User: The target is a glutathione S-transferase from Corynebacterium: MTIYHIARVPDWTDAQREGEYRVSTSGMSLDEVGYIHASTAAQVVPTAERFYQDETVPLCVLAIDESAVQHSGTEIREESGDDGQWYPHIYGPLDPEWVITVHPGEFGTDGRFVW

The starting binder is a nanobody: QVQLQESGGGLVQAGGSLRLSCAASGRTDDILLVGWFRQAPGKEREFVAAIMMFFGTTNYADSVKGRFTISRDNAKNTVYLQMNSLKPEDTAVYYCAAHTASSKSLGYGYWGQGTQVTVSS

Here is the predicted structure of the unmutated complex.
Amino acid sequence: MTIYHIARVPDWTDAQREGEYRVSTSGMSLDEVGYIHASTAAQVVPTAERFYQDETVPLCVLAIDESAVQHSGTEIREESGDDGQWYPHIYGPLDPEWVITVHPGEFGTDGRFVW
Amino acid sequence: QVQLQESGGGLVQAGGSLRLSCAASGRTDDILLVGWFRQAPGKEREFVAAIMMFFGTTNYADSVKGRFTISRDNAKNTVYLQMNSLKPEDTAVYYCAAHTASSKSLGYGYWGQGTQVTVSS
């Protein structure tokens, strides 16, 4: 199954060079939050609009192989937000090799996120 | 803008308890993460605990796990740090900080003034 993470392009670029991605929502660090936030495909647009409206750097959406994450021994927890929906959270650093596809993503002039 | 006001610091004997409060005002709906940090004299500021507001999920530094609990009261826009089984090495100035959706700086964009916690043996 595929889960998705909204990333800042510079952070993703650095992770590919360094071999490890350690950023959660809106630039918050894995060390402080405790996990990397992810979502289903249907949750990507609402998540972008909730947390990234003011973002000034380019964004992308990382399509992550959930099975590869779990095979590494990295825990994924389903946790509920204030909206009553459940989100997959990755409790550890993300290996760039777990990413299947990188989608460009951006806000249009109407404030809607497209990916 | 977000303003943060800490309270609850003081002098306490080892083994005792103390509860710190971080009251937020301003654009509090913009807050994503509230953290507690501490800084002892001559040392670098260190992470203590954080709560992710949308999920209510918490994270703790290893040195405080099992002794400290971070929690929130959304009705009062307040985050608490309950500190139990206090040790002299917990002596520090404690700061609360907030990461907001509109923050343009790395990490936490808003900081409280700090509150002194002193643990005597």

Where do they meet?

Advisor: The structures and outcomes I describe are computed by a structural model and remain unverified by experiment. Numbering is sequential along each chain, with no antibody scheme.

In binder CDR2, F54 lies against target R50, F51 and G81 to D83, with a backbone hydrogen bond to D82, while F55 rests on target H37, S80, G81, Y87 and H89. Binder T57 hydrogen-bonds to target Y35, and binder N59 to the backbone of target D31 and E32. Binder L32, L33, M52 and H99 gather around target M28. Binder F47 and Y108 contact target E32, and framework R72 forms a salt bridge with target D82.

User: Call the best design so far the template. Is L32->V/F55->Y tolerated without loss of affinity?

Advisor: No, predicted affinity falls sharply, and the model cannot place the mutant reliably. Valine in CDR1 may be too short to reach target M28 and F51 as leucine does. Tyrosine adds a hydroxyl that may not fit beside target H37, Y87 and H89. Either edit could be responsible.

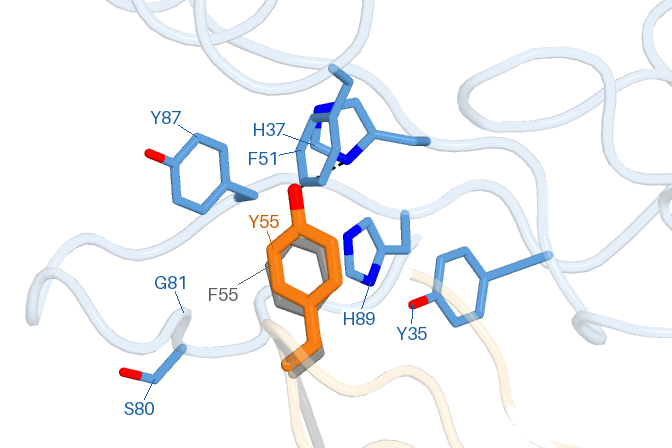
F55->Y near target H37, Y87 and H89, with the old side chain gray, the new one orange and target residues blue. Each close-up shows one of several predicted models, with close polar atoms joined by dashes; only those that persist from model to model count as bonds in the text.

User: Does L33->Q/F54->H/T57->M reduce the binder's affinity?

Advisor: Yes, a large drop is predicted, with no dependable pose. Glutamine brings a polar group to greasy target M28 and V33, histidine offers target F51 a smaller, more polar ring, and methionine cannot repeat threonine's hydrogen bond to target Y35. All are plausible costs.

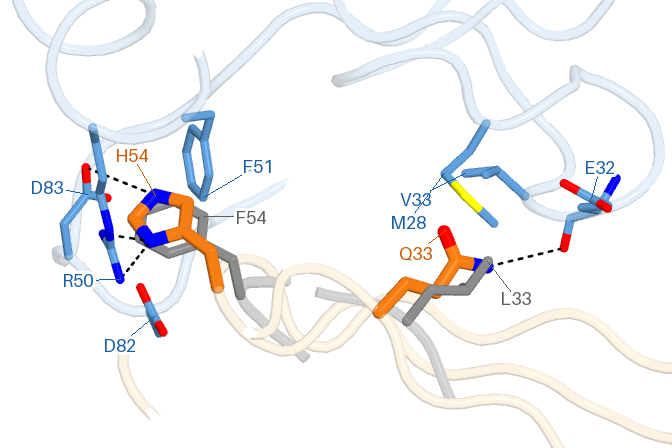
F54->H and L33->Q with target M28, V33, R50, F51 and D82.

User: How would K104->H/S105->G change the interaction?

Advisor: It would strengthen it, according to the model. Neither old CDR3 residue holds a steady contact. Binder H104 now lies against target D54 and hydrogen-bonds to its backbone, while its own backbone bonds to target R8. Binder G105 grazes target R8, S26 and G27, so dropping the side chain may let the loop approach. Both edits enter the template.

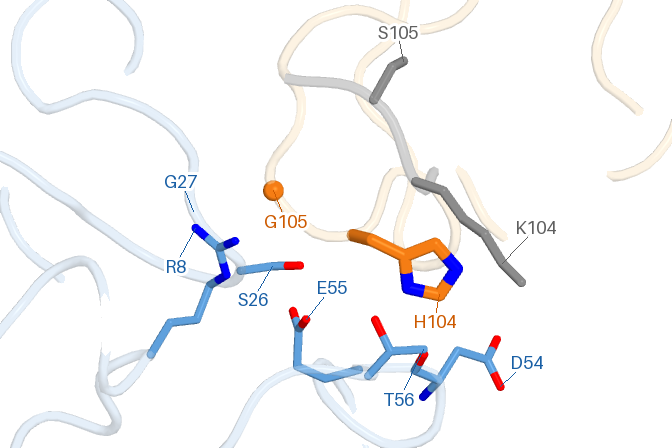
K104->H and S105->G beside target R8, S26, G27 and D54.

User: Classify the M53->S/H99->A mutant as affinity-enhancing, affinity-reducing or neutral.

Advisor: Strongly affinity-reducing, in the prediction. Position 53 in CDR2 gives up only a light touch on target D82. Alanine at 99 in CDR3 still meets target M28, but binder L33 loses target V33. Removing the histidine ring may loosen this cluster, though the edits are not tested apart.

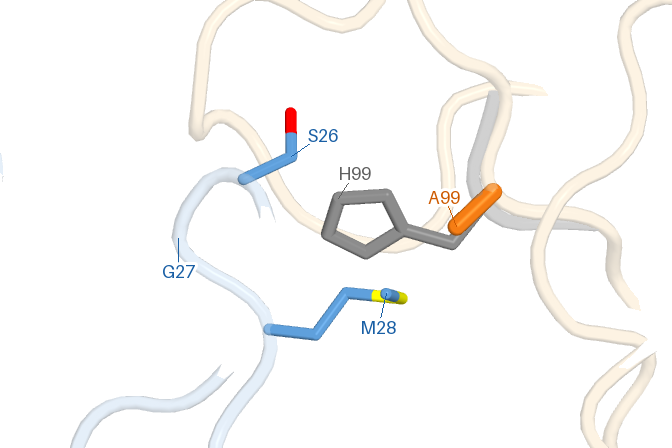
H99->A next to target S26, G27 and M28.

User: Is binding increased, decreased or unchanged by H99->A/A101->K/G105->S?

Advisor: Decreased, the model predicts. Binder A99 keeps target M28, and K101, like the alanine before it, only skims the target. Serine at 105 loses glycine's light contacts. Binder N59 lets go of target E32, and H104 no longer lies against target D54. Binder L33 and T57 pick up target E32 and E79, apparently too little to compensate.

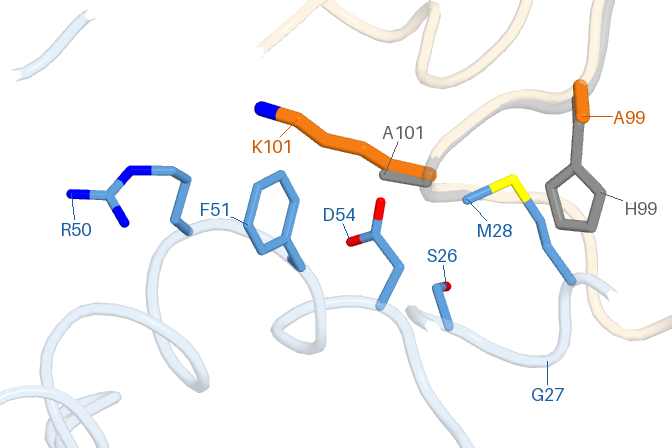
A101->K and H99->A with target S26, M28, R50 and D54.

User: How does F54->L/S102->N compare with the template in affinity?

Advisor: It is predicted to fall far short. Leucine keeps target R50, F51 and D82, including the backbone bond, but loses G81 and D83, which suggests a broad ring covers this patch better. Binder N102 in CDR3 settles closer to target D54, while the R72 salt bridge and H104's bond to target R8 disappear.

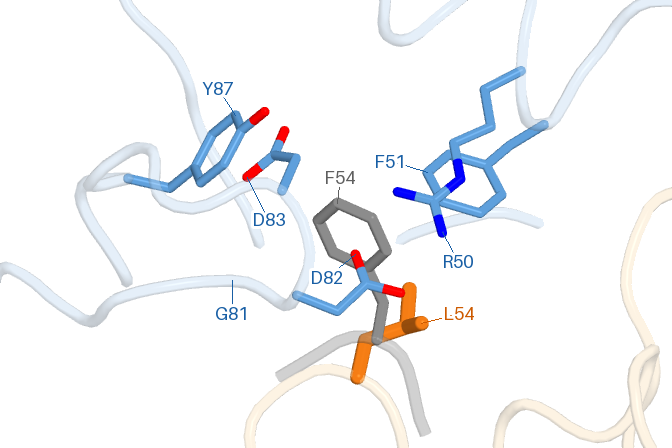
F54->L among target R50, F51, G81, D82 and D83.

User: Can the binder take M53->R/N59->K/Y108->K without losing affinity?

Advisor: No, the predicted loss is large and the pose uncertain. Positive charges might seem suited to target D82, D31 and E32. However, binder N59 bonds to the backbone of the latter two, a geometry a long lysine probably cannot copy. The mutant also removes the Y108 ring from target E32.

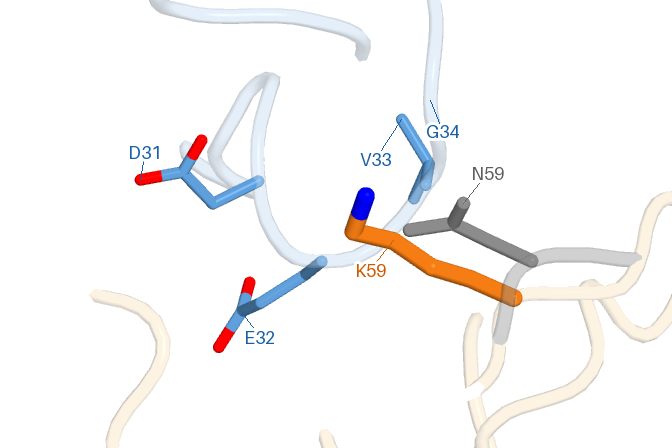
N59->K beside target D31, E32, V33 and G34.

User: Does F55->Y/G105->M/Y108->F lower affinity?

Advisor: Yes, steeply in the model, which finds no convincing pose. The hydroxyl at 55 again may crowd target H37 and Y87. Methionine adds bulk where glycine passes close to target S26 and G27, and position 108 loses a hydroxyl near target E32. Their separate costs are unknown.

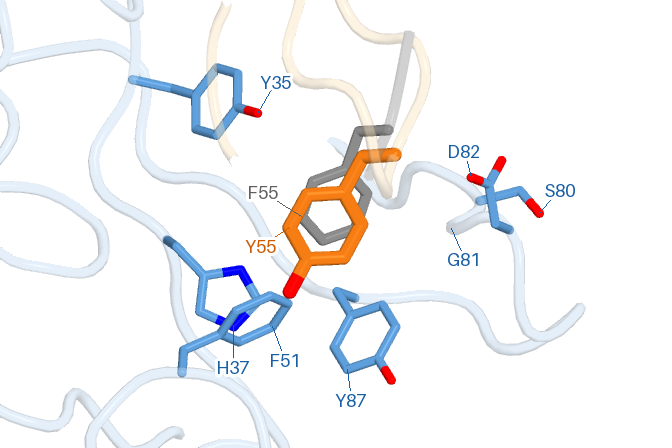
F55->Y with target Y35, H37, S80, G81 and Y87.

User: What would L32->M/A101->K do to the interaction?

Advisor: It is expected to strengthen it. Methionine keeps leucine's partners, target M28 and F51, and its flexible chain may fit them better. Binder K101 only brushes target R50 and D54, while binder Y108 gains a hydrogen bond to target E32. The R72 salt bridge and H104's hold on target R8 and D54 fade, so contacts explain the gain only partly. The template takes both edits.

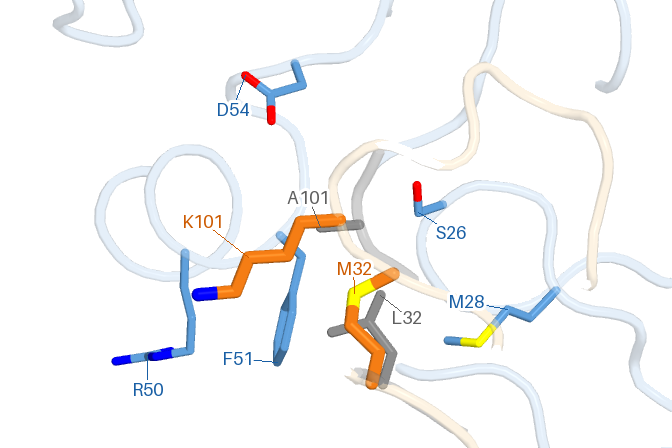
L32->M and A101->K near target M28, R50, F51 and D54.

User: Is the M52->W/N59->V mutant affinity-enhancing, affinity-reducing or neutral?

Advisor: Heavily affinity-reducing, by prediction, with no settled binding mode. Tryptophan may be too bulky where binder M52 meets target M28. Valine's side chain cannot replace asparagine's hydrogen bonds to the backbone of target D31 and E32.

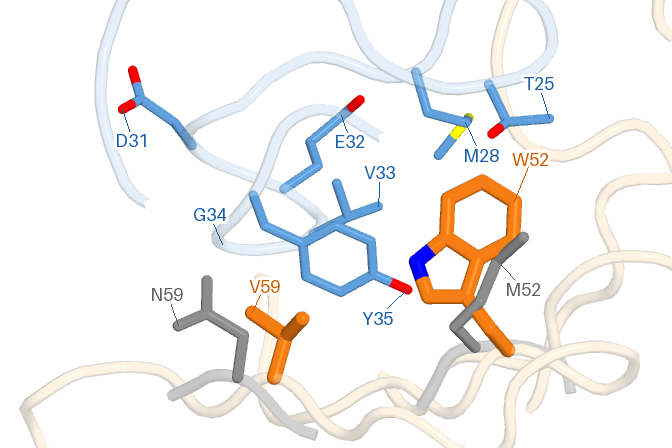
M52->W and N59->V with target M28, D31, E32 and V33.

User: Classify the effect of F54->H/S102->R on binding.

Advisor: Greatly decreased, as modelled, and no reliable complex emerges. In this template binder F54 also reaches target Y87, and histidine probably covers that wide patch poorly. Arginine at 102 could in principle pair with target D54, which serine just touches, but nothing shows that it does.

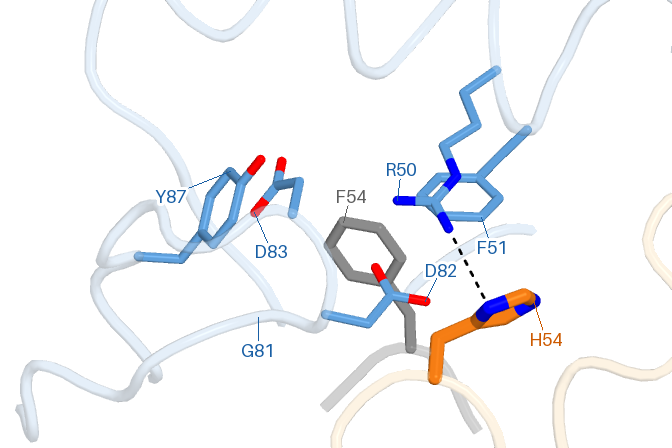
F54->H among target R50, F51, D82 and Y87.

User: Where does T57->Y/N59->S stand against the template?

Advisor: Far below it in predicted affinity, without a trustworthy pose. Both new residues can form hydrogen bonds, but reach probably matters. Tyrosine is much longer than the threonine that bonds to target Y35, and serine may stop short of the target backbone at D31 and E32.

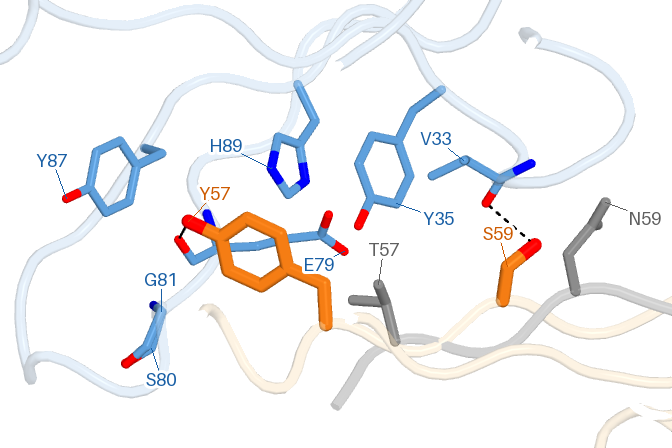
T57->Y and N59->S near target V33, Y35 and E79.

User: Is F54->R/H104->Q tolerated?

Advisor: No, predicted affinity drops a long way, and the binder's placement is unclear. Arginine might suit target D82 and D83, but it removes the phenyl ring from target F51 and brings positive charge near target R50. Binder H104 only grazes target D54 and T56 here, so position 54 is the likelier cause.

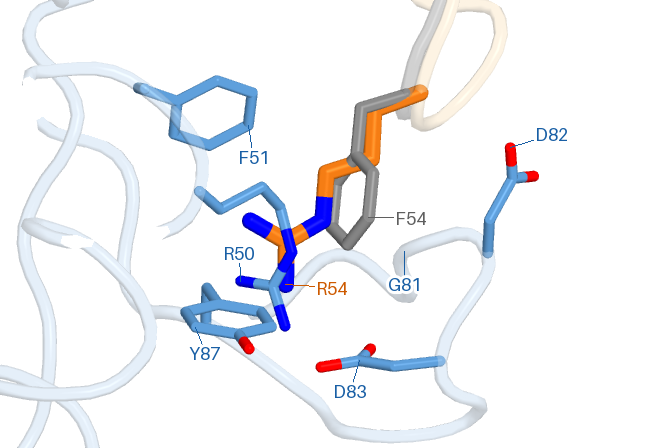
F54->R, laid onto the earlier design's pose, with target R50, F51, D82 and D83.

User: Does L33->V/F54->N reduce affinity?

Advisor: Yes, the computed reduction is large, with no well-defined pose. Valine shortens the side chain that spans target M28 and V33, and asparagine leaves little nonpolar surface for target F51 and Y87. Both edits plausibly thin the packing.

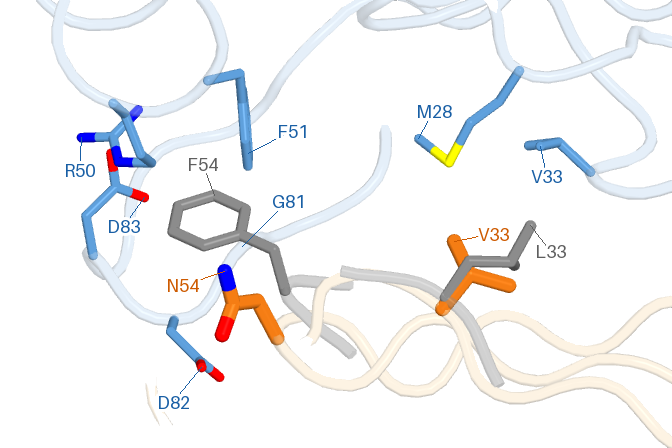
F54->N and L33->V, laid onto the earlier design's pose, with target M28, V33, F51 and D82.

User: How would M53->S/L106->E/G107->E affect the interaction?

Advisor: It would strengthen it, the model suggests. Binder L106 in CDR3 has no lasting contact, whereas E106 lies against target S29 and forms a backbone-to-backbone hydrogen bond with target G27. That bond points to loop placement more than charge. Binder M52 also gains target V33. Position 107 still makes no steady contact, and binder S53 brushes target D82 as methionine does. All three edits join the template, making H99->A the likelier culprit in the earlier M53->S/H99->A mutant.

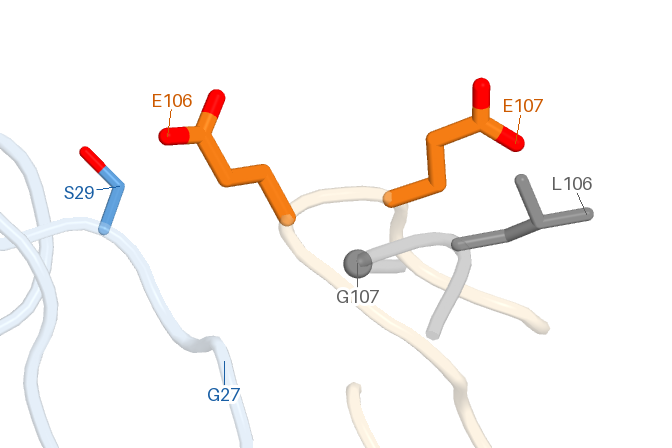
L106->E and G107->E near target G27 and S29, with the old binder laid onto the new pose.

User: Would you class S53->G/F55->S/Y108->I as enhancing, reducing or neutral?

Advisor: Sharply reducing for predicted affinity, and the model settles on no pose. Serine probably leaves a gap where binder F55 meets target H37, Y87 and H89. Isoleucine cannot keep Y108's hydrogen bond to target E32, and glycine may make CDR2 floppier.

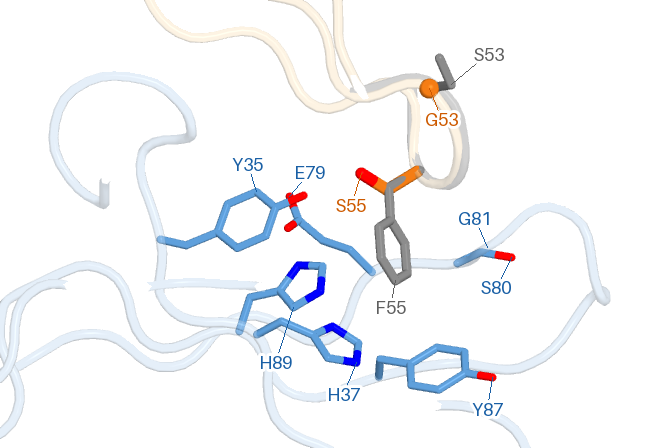
F55->S and S53->G, laid onto the earlier design's pose, with target H37, Y87 and H89.

User: Does M32->L/H99->A/G105->S leave binding increased, decreased or unchanged?

Advisor: Much decreased, in the prediction. Binder L32 and A99 keep the same target partners, but S105 loses glycine's light contact with target R8 and S26 to M28. Binder M52 leaves target V33, E106 leaves target S29, and E107 comes near the like-charged target E32. A shift in CDR3 could account for much of this.

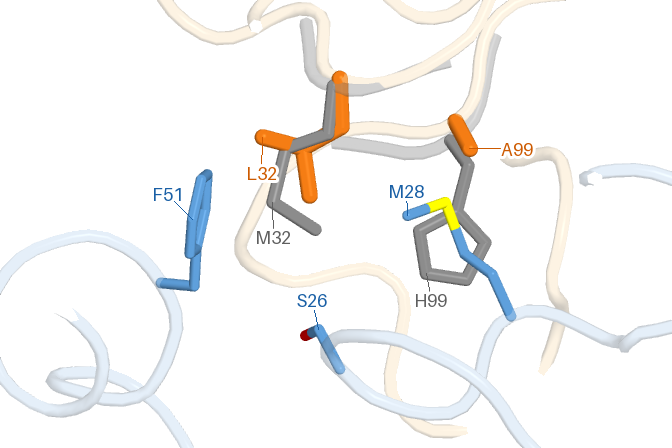
M32->L and H99->A around target S26, M28 and F51.

User: How does S53->R/F54->L/T57->A measure up to the template?

Advisor: It trails far behind in predicted affinity, with no credible pose. Leucine again removes the ring at 54, and alanine lacks threonine's hydroxyl for target Y35. Any attraction between the new arginine and target D82 seems insufficient.

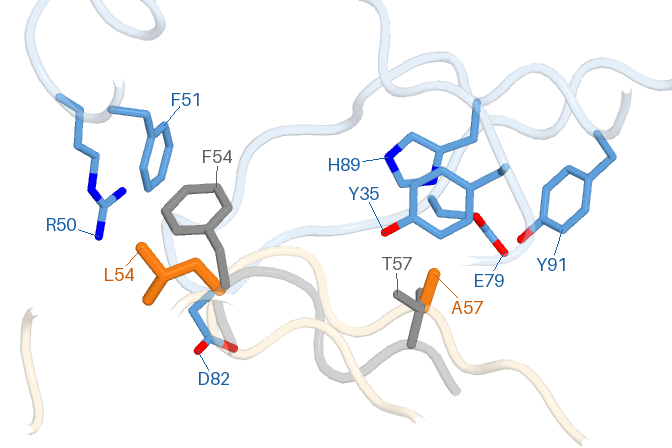
F54->L and T57->A with target Y35, R50, F51 and D82.

User: Is affinity preserved with H99->Y/H104->L/G105->E?

Advisor: No, a large loss is predicted. Binder Y99 keeps target M28 and adds a hydrogen bond to the backbone of target S26, but L104 loses histidine's contact with target T56, and E105 loses glycine's close approach. Binder E106 trades target S29 for a salt bridge with target R8, which also puts it near the like-charged target D11. The new bonds apparently do not repay the altered loop fit.

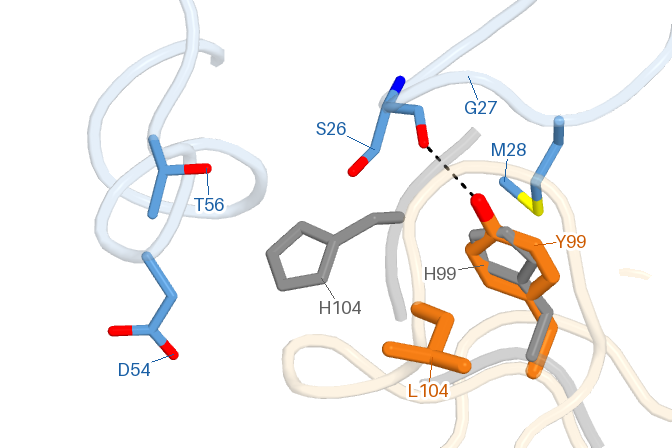
H99->Y and H104->L with target S26, M28, D54 and T56.

User: Which design is best overall?

Advisor: The template carrying L32->M/M53->S/A101->K/K104->H/S105->G/L106->E/G107->E. Its predicted binding is far better than the start's, and its interface is modelled with confidence.

Its sequence is: QVQLQESGGGLVQAGGSLRLSCAASGRTDDIMLVGWFRQAPGKEREFVAAIMSFFGTTNYADSVKGRFTISRDNAKNTVYLQMNSLKPEDTAVYYCAAHTKSSHGEEYGYWGQGTQVTVSS

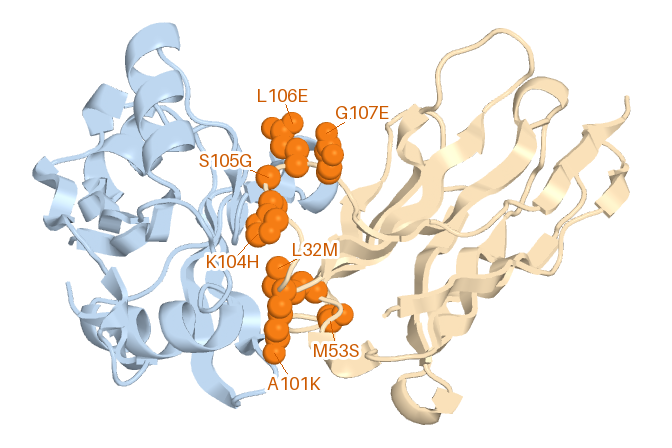
The final complex, with the target pale blue, the binder pale orange and side chains that differ from the start as orange spheres.

User: What does this target want from a binder?

Advisor: Every mutant combines edits, so preferences at single positions are inferences. The predictions favor a CDR2 with two phenylalanines: F54 across target R50, F51, G81 to D83 and Y87, and F55 against target H37, Y87 and H89. Beside them, they favor compact polar residues, T57 for target Y35 and N59 for the target backbone at D31 and E32.

Around target M28, they favor medium-sized nonpolar side chains at binder M32, L33 and M52, together with H99. Target E32 is met by aromatic binder F37, F47 and Y108, the last adding a hydrogen bond. The predicted gains come mostly with CDR3 edits, ending with H104 on target T56, glycine at 105, and E106 against target G27 and S29.

The predictions argue against replacing either CDR2 phenylalanine, even conservatively, altering T57 or N59, shrinking H99 to alanine, or restoring a side chain at 105. Although the site is acidic, they favor close fit and well-placed hydrogen bonds over trading an existing contact for a positive charge.